# Shaping a nanobody against cyanobacterial PurS

A cysteine, flanked on its strand by a tyrosine and a phenylalanine, is the landmark of this site on PurS, a subunit of phosphoribosylformylglycinamidine synthase from Cyanobacteriota. Around it lie a helix rich in charged residues and loops bearing arginines.

The target sequence: MKFKAQVYVTLRPSVLDPAGTAVQSAMKQMDYHVESVRIGKYVEVVLEAENEDQAKEQLDQVCDRLLANPVIENYCFELTNLALVEAI

The starting nanobody: EVQLVESGGGQVETGGSLRLSCQASGSTFYSYPMAWFRQRPGKEREFVATIRQYGSRITYGSSVKGRFTISRDNAKSTVYLQMNSLKPEDTAVYYCYAEWGFYESWGQGTQVTVSS

Folding the sequences together gives this model.
Amino acid sequence: MKFKAQVYVTLRPSVLDPAGTAVQSAMKQMDYHVESVRIGKYVEVVLEAENEDQAKEQLDQVCDRLLANPVIENYCFELTNLALVEAI
Amino acid sequence: EVQLVESGGGQVETGGSLRLSCQASGSTFYSYPMAWFRQRPGKEREFVATIRQYGSRITYGSSVKGRFTISRDNAKSTVYLQMNSLKPEDTAVYYCYAEWGFYESWGQGTQVTVSS
Repeated sequence: MKFKAQVYVTLRPSVLDPAGTAVQSAMKQMDYHVESVRIGKYVEVVLEAENEDQAKEQLDQVCDRLLANPVIENYCFELTNLALVEAI
Repeated sequence: EVQLVESGGGQVETGGSLRLSCQASGSTFYSYPMAWFRQRPGKEREFVATIRQYGSRITYGSSVKGRFTISRDNAKSTVYLQMNSLKPEDTAVYYCYAEWGFYESWGQGTQVTVSS
């Protein structure tokens, strides 16, 4: 089966985010009332697996080993079964 | 925000076993990485164990490796700590911990007392 994964990778709360700080400063200069800005990564993955549970296990391993640095980042993902989303 | 509630603490003899539970609630996101920490009398809070969302990585503190087992049931939003071969040195308040994005959350703690 084919699955689409939407992966979100964010810095852990204790990790400095200079890009987020720069955006926060820019937003404050534009008169937005913002407390904090954190910038992460969005990764789309299309993969094949026998079932959803197997897809989750594979994605958890790929996120832990490749897509996120486990020392400084957290991740989560959403799965969509592409067999249920057909083109006309 | 996620809210964490620990349970299963109590008094047990040296060599005994105890199972702690941590129930997570209020989260609308997929499973968080979860951890256990402990604070022994007169000591700083120390790392005990951590588990990834679907179990891809499990790590233990050196003092508990081989004796403690962390696990999770994502359907119940619950993390467990199975503690075997307990020693008096394991006497502590045990805390559940989670973090995601901007947020981190600690439980209130559960007391474990190991008598000789």

Every structure and binding outcome described here was computed rather than measured. Residues are numbered sequentially along each chain, not by an antibody scheme. A script chose replacements in the binder, and each candidate was compared with the incumbent, the best design up to that point. The first incumbent was the starting nanobody, which had no reliably modelled binding position.

## Candidate 1: Q53H

Carrying Q53H, the binder was predicted to attach about as firmly as before. The new CDR2 histidine rested against the target's Y75 and hydrogen-bonded to it, including to its backbone. These contacts brought no evident advantage, and the starting design remained the incumbent.

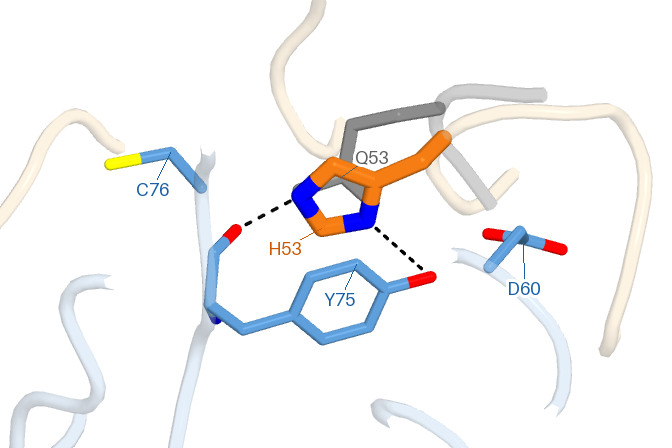
Q53H near the target's D60, Y75 and C76, with the old side chain gray, the new one orange and target residues blue. Here and below, any dashes link polar atoms that lie close in one sampled model; the text goes by what most predictions agree on, which may be fewer bonds.

## Candidate 2: S31R

In the computational screen, S31R was predicted to strengthen binding. The CDR1 arginine formed a salt bridge with the target's E78. Serine is short and uncharged, so the added reach and positive charge plausibly gave this loop an anchor on the strand. S31R was carried forward.

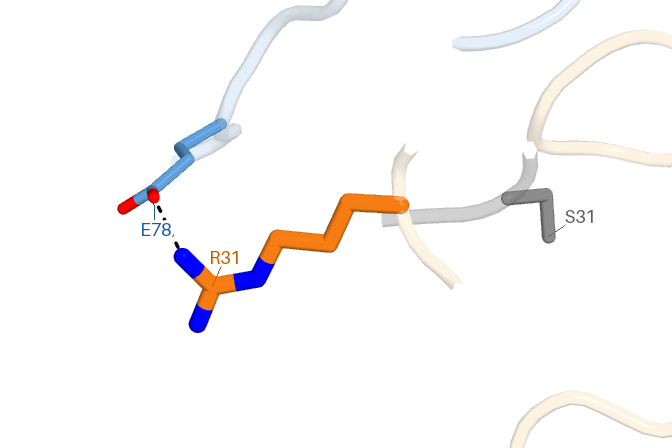
S31R beside the target's E78.

## Candidate 3: P33V

For target binding, P33V presumably left the design on par with the incumbent. Proline and valine, both compact and nonpolar, each leaned on the target's N74. Elsewhere, the binder's R52 lost its salt bridge to the target's D64, and its E99 stopped packing against the target's R12, at no apparent net cost. Proline stayed.

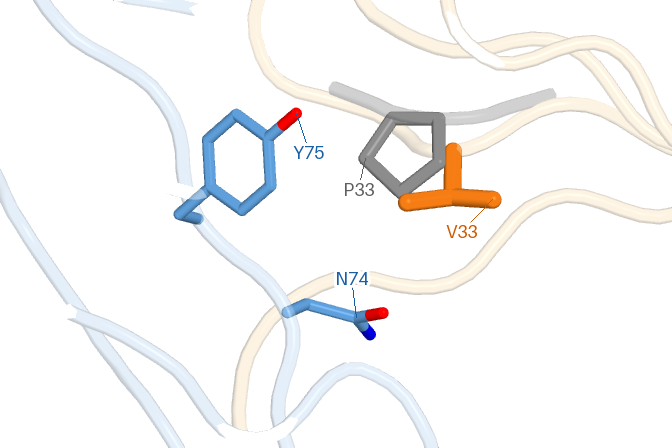
P33V with the target's N74 and Y75.

## Candidate 4: P33E+Q53L

The predicted outcome for P33E+Q53L was a gain of affinity. Glutamate traded proline's contact with the target's N74 for a salt bridge to its R12. At binder position 53, glutamine had touched the target's C76 and hydrogen-bonded to the backbone of F77, whereas leucine lay against both Y75 and C76, a natural surface for a nonpolar side chain.

The binder's Y54 also gained packing and a backbone hydrogen bond with the target's D60, although its R52 now sat near the like-charged target R12. Neither replacement could be credited alone, and both entered the incumbent.

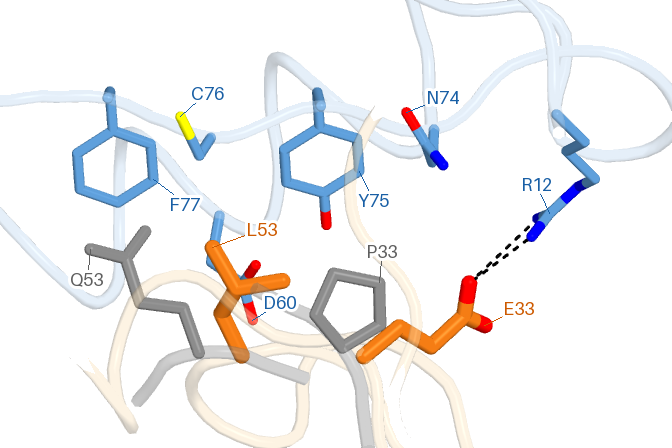
P33E+Q53L among the target's R12, N74, Y75, C76 and F77.

## Candidate 5: S56R+W100V

With S56R+W100V, affinity was expected to decrease. The CDR2 serine had nestled against the target's D60 and Q61, making several hydrogen bonds to D60 and another to Y75. Arginine gave these up for a salt bridge with the target's E57. In CDR3, valine still touched the target's C76, as tryptophan had.

The binder's F102 picked up the target's T10, but its Y30 lost hold of the target's E78 and its Y54 lost the backbone bond to D60. Dismantling the serine's network was a plausible cause, though the smaller valine may have contributed. The pair was dropped.

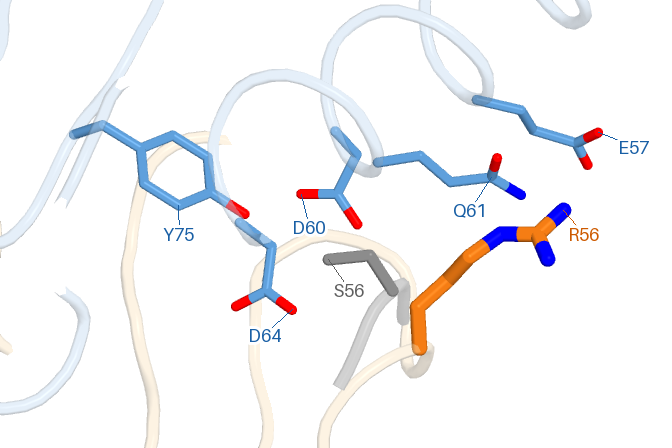
S56R near the target's E57, D60, Q61 and Y75.

## Candidate 6: L53R+E99T

Carrying L53R+E99T, the binder was predicted to attach far less firmly, and no dependable complex emerged. Leucine had covered the target's Y75 and C76. The CDR3 glutamate had packed against the target's R12 and P13, with a salt bridge to R12 and a hydrogen bond to N74. Putting charge on a nonpolar patch or removing a charge partner could each have been costly. Neither replacement was kept.

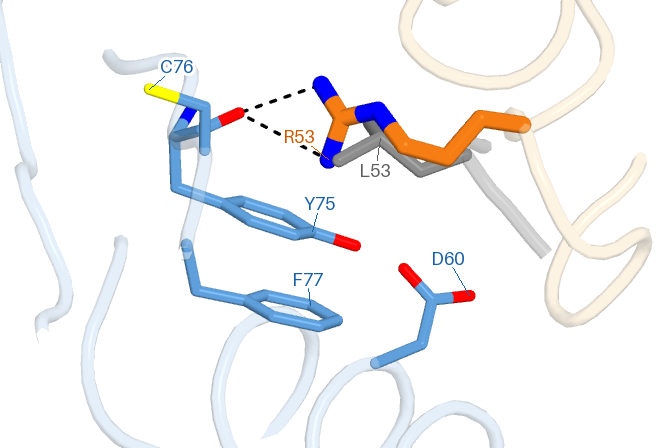
L53R with the target's D60, Y75, C76 and F77.

## Candidate 7: G55R

The screen predicted weaker binding for G55R. Arginine preserved glycine's backbone hydrogen bond to the target's D60 but added no salt bridge. The neighboring binder S56 lost its bond to the D60 backbone, while the binder's G101 gained one to the target's T10. A bulky side chain may have disturbed the fit of CDR2 against the helix, and glycine was retained.

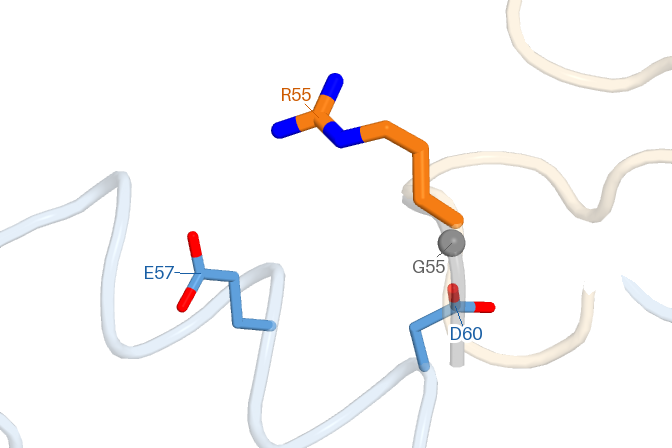
G55R beside the target's E57 and D60.

## Candidate 8: Y54Q

Y54Q presumably made the design a far poorer binder than the incumbent, leaving it without a credible docked position. The CDR2 tyrosine had packed against the target's K56, D60 and F77, spanning helix and strand, while its backbone bonded to D60. Glutamine could in principle make that backbone bond too, so the missing aromatic surface was the likelier problem. Tyrosine stayed.

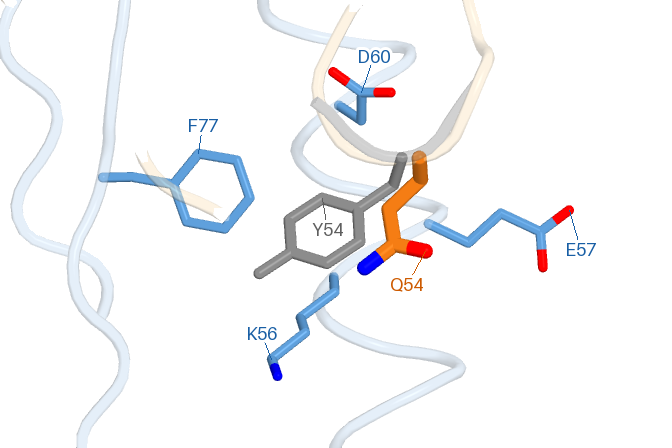
Y54Q among the target's K56, D60 and F77.

## Candidate 9: F102I

For F102I, the forecast was essentially no change in affinity. Isoleucine rested on the target's R38 as phenylalanine had, suggesting that this CDR3 contact did not need a ring. The binder's Y30 stopped packing against the target's E78 without an evident penalty. The incumbent stood.

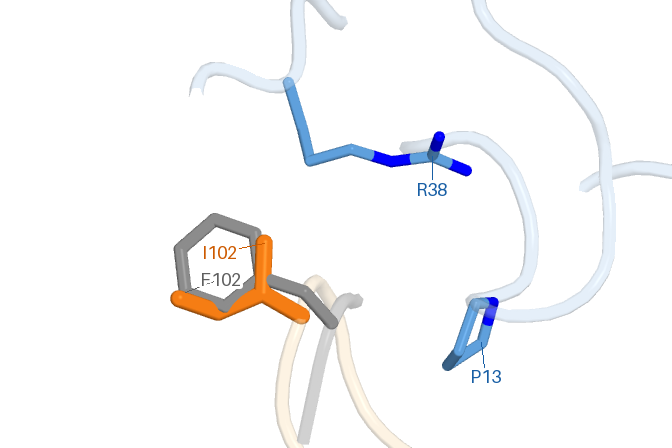
F102I with the target's P13 and R38.

## Candidate 10: Y30W+G55H

Given Y30W+G55H, predicted affinity fell. The CDR1 tyrosine had packed against and hydrogen-bonded to the target's E78, while tryptophan lay against its K56 and F77 instead. Histidine only grazed the target's D60, without glycine's backbone bond.

As with G55R, the binder's S56 lost its bond to the D60 backbone and its G101 gained one to the target's T10. That repetition hinted that position 55 had little room, though tryptophan's share of the loss was unknown. Both were discarded.

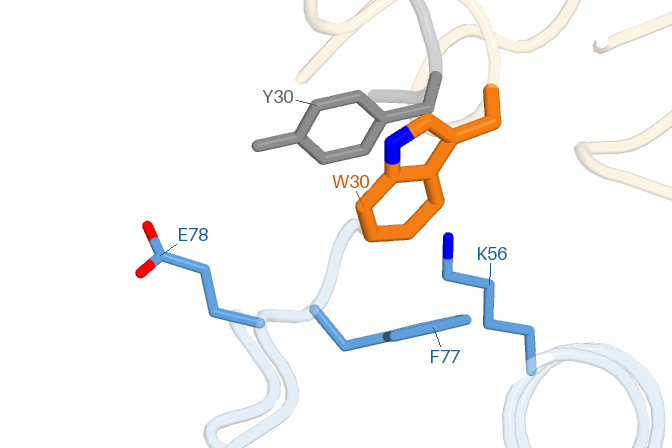
Y30W near the target's K56, F77 and E78.

## Candidate 11: Y54P

Carrying Y54P, the binder was expected to hold on far less firmly, and it could not be placed with confidence. Proline lacks both the broad ring that had met the target's K56, D60 and F77 and a backbone NH to offer D60. Two very different substitutes had now fared badly, strengthening the case for keeping tyrosine.

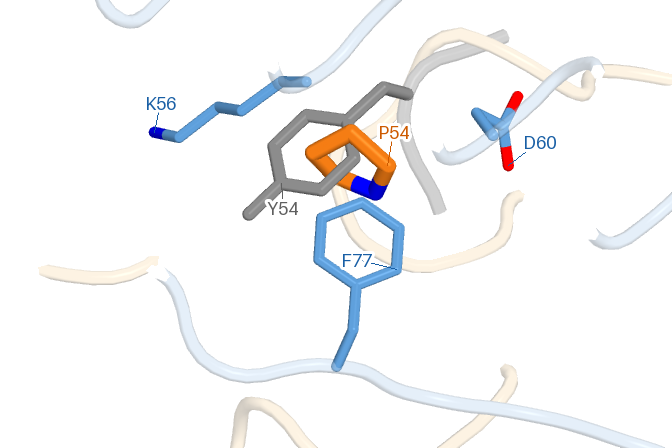
Y54P with the target's K56, D60 and F77.

## Candidate 12: Y30E+R57L

In the screen, Y30E+R57L was predicted to weaken binding. Glutamate exchanged tyrosine's contacts with the target's E78 for a salt bridge to its K56. In CDR2, leucine touched the target's D60 and D64 but could not reproduce arginine's salt bridge to D64.

The binder's Y54 also stopped packing on D60, and its G55 and S56 lost their backbone bonds to that aspartate. One new charge pair apparently could not offset a loosened CDR2, and the incumbent was unchanged.

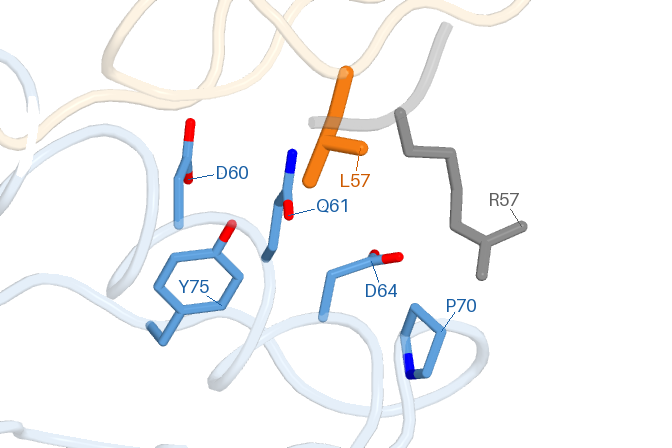
R57L near the target's D60, Q61 and D64.

## Candidate 13: L53V+G101N

In modelled binding, L53V+G101N was far inferior to the incumbent. The shorter valine scarcely reached the target's Y75 and C76, which leucine had covered. The CDR3 asparagine kept glycine's backbone bond to the target's N74 and added packing and a backbone bond with its T10.

Meanwhile, the binder's Y54 and G55 lost their hold on the target's D60. Leucine may have helped seat the whole loop, although asparagine could not be ruled out as a cause. The pair was set aside.

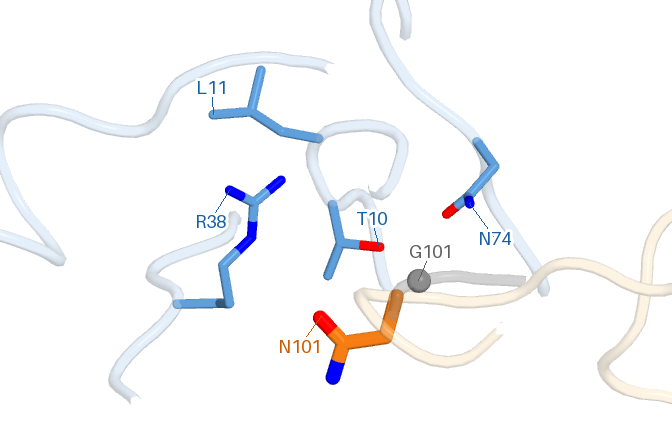
G101N among the target's T10, L11, R38 and N74.

## Candidate 14: E99N

The predicted result of E99N was a large loss of affinity, with no trustworthy binding position. Glutamate had paired with the target's R12, packed against R12 and P13, and hydrogen-bonded to N74. Asparagine can make hydrogen bonds but is shorter and neutral, so charge, reach or both probably mattered. This also suggested that losing glutamate could have been enough to explain candidate 6. The binder kept E99.

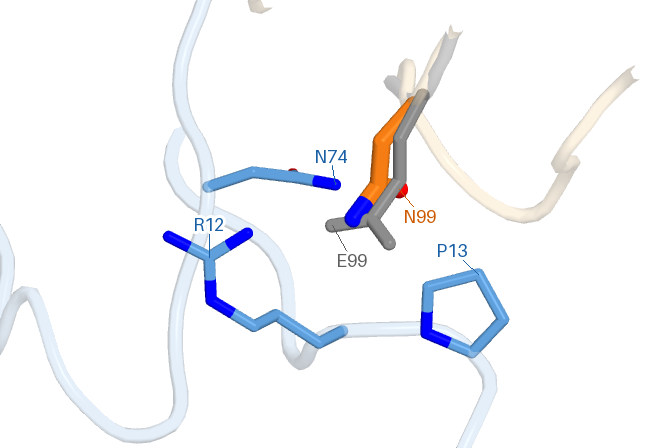
E99N beside the target's R12, P13 and N74.

## Candidate 15: R52T+F102A

With R52T+F102A, affinity was expected to increase. The CDR2 arginine had packed on the target's Y75 and paired with its D64, but also sat close to its positively charged R12. Threonine replaced all of this with a hydrogen bond to the target's D60. Alanine still touched the target's R38, as phenylalanine had.

Relief of repulsion was a tempting explanation, but the binder's R57 now approached R12 instead, and its Y30 stopped packing on the target's E78. The contacts did not settle the cause, and the two replacements were carried forward together.

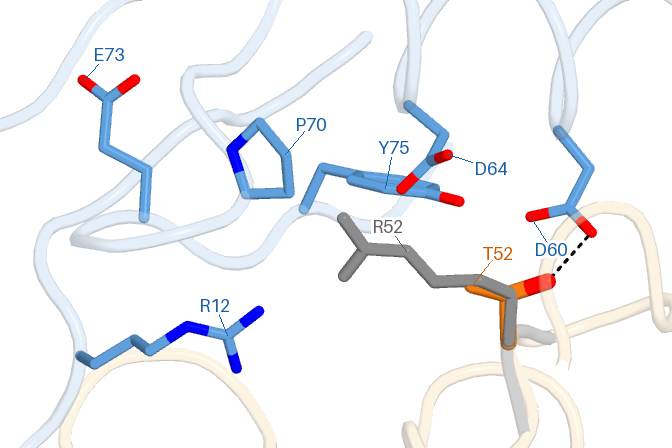
R52T among the target's R12, D60, D64 and Y75.

## Candidate 16: L53M

Carrying L53M, the binder was predicted to attach less firmly. Methionine kept leucine's contacts with the target's Y75 and C76, reached its F77 and added a backbone bond to its D60, while the binder's R31 lost contact with C76. The richer set of contacts did not explain the decline, though methionine's flexibility may have carried a cost. Leucine remained.

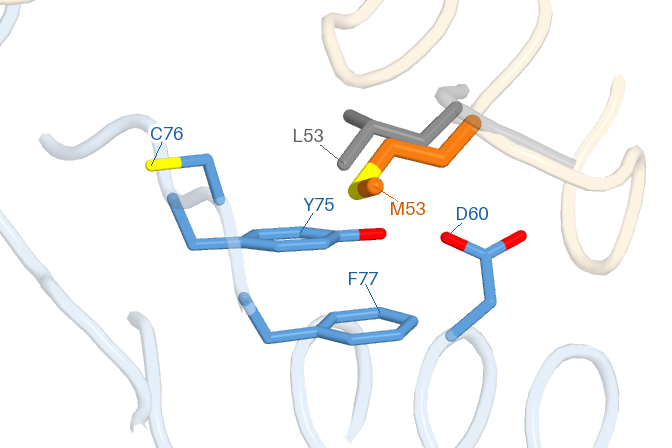
L53M with the target's D60, Y75, C76 and F77.

## Candidate 17: E33L+L53N

The screen predicted much weaker binding for E33L+L53N. Leucine at position 33 hardly met the target's R12, where glutamate had formed a salt bridge. Asparagine at 53 swapped packing on the target's Y75 and C76 for a hydrogen bond to the Y75 backbone.

The binder's T52, Y54 and G55 all lost bonds to the target's D60, while its G101 gained one to the target's T10. Either replacement could have unseated the interface, and neither was adopted.

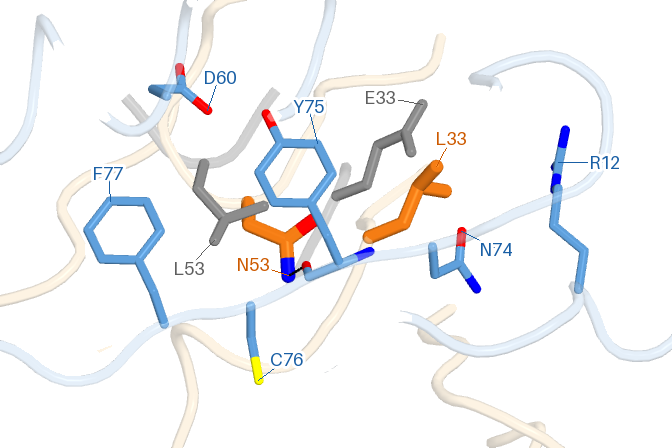
E33L+L53N among the target's R12, D60, Y75 and C76.

## The resulting design

Candidate 15 was the best overall, carrying S31R+P33E+R52T+Q53L+F102A. Its predicted binding was far better than that of the start, although the modelled interface was only moderately confident.

Its sequence: EVQLVESGGGQVETGGSLRLSCQASGSTFYRYEMAWFRQRPGKEREFVATITLYGSRITYGSSVKGRFTISRDNAKSTVYLQMNSLKPEDTAVYYCYAEWGAYESWGQGTQVTVSS

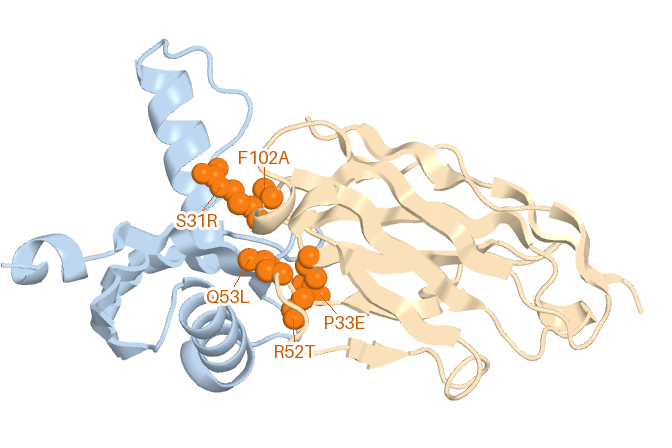
The final complex, with the target pale blue, the binder pale orange and side chains that differ from the start as orange spheres.

## What this target wants

The predictions favored complementary charges: binder R31 for the target's E78, and binder E99 and E33 for its R12. Single replacements supported R31 and E99, while E33 was only assessed alongside other changes.

They also favored a CDR2 fitted closely around the target's D60, with aromatic Y54 spanning helix and strand, glycine at 55, and small hydroxyl-bearing residues at 52 and 56. Leucine at 53 suited the target's Y75 and C76, and even methionine fell short. Binder R57 paired with the target's D64 and binder Y30 with its E78, though neither was varied alone. Position 102 appeared tolerant of nonpolar residues of different sizes.

The changes to avoid, by these predictions, were neutralizing binder E99, removing the ring of Y54 and adding bulk at 55. New contacts elsewhere did not rescue candidates that loosened the hold on the target's D60.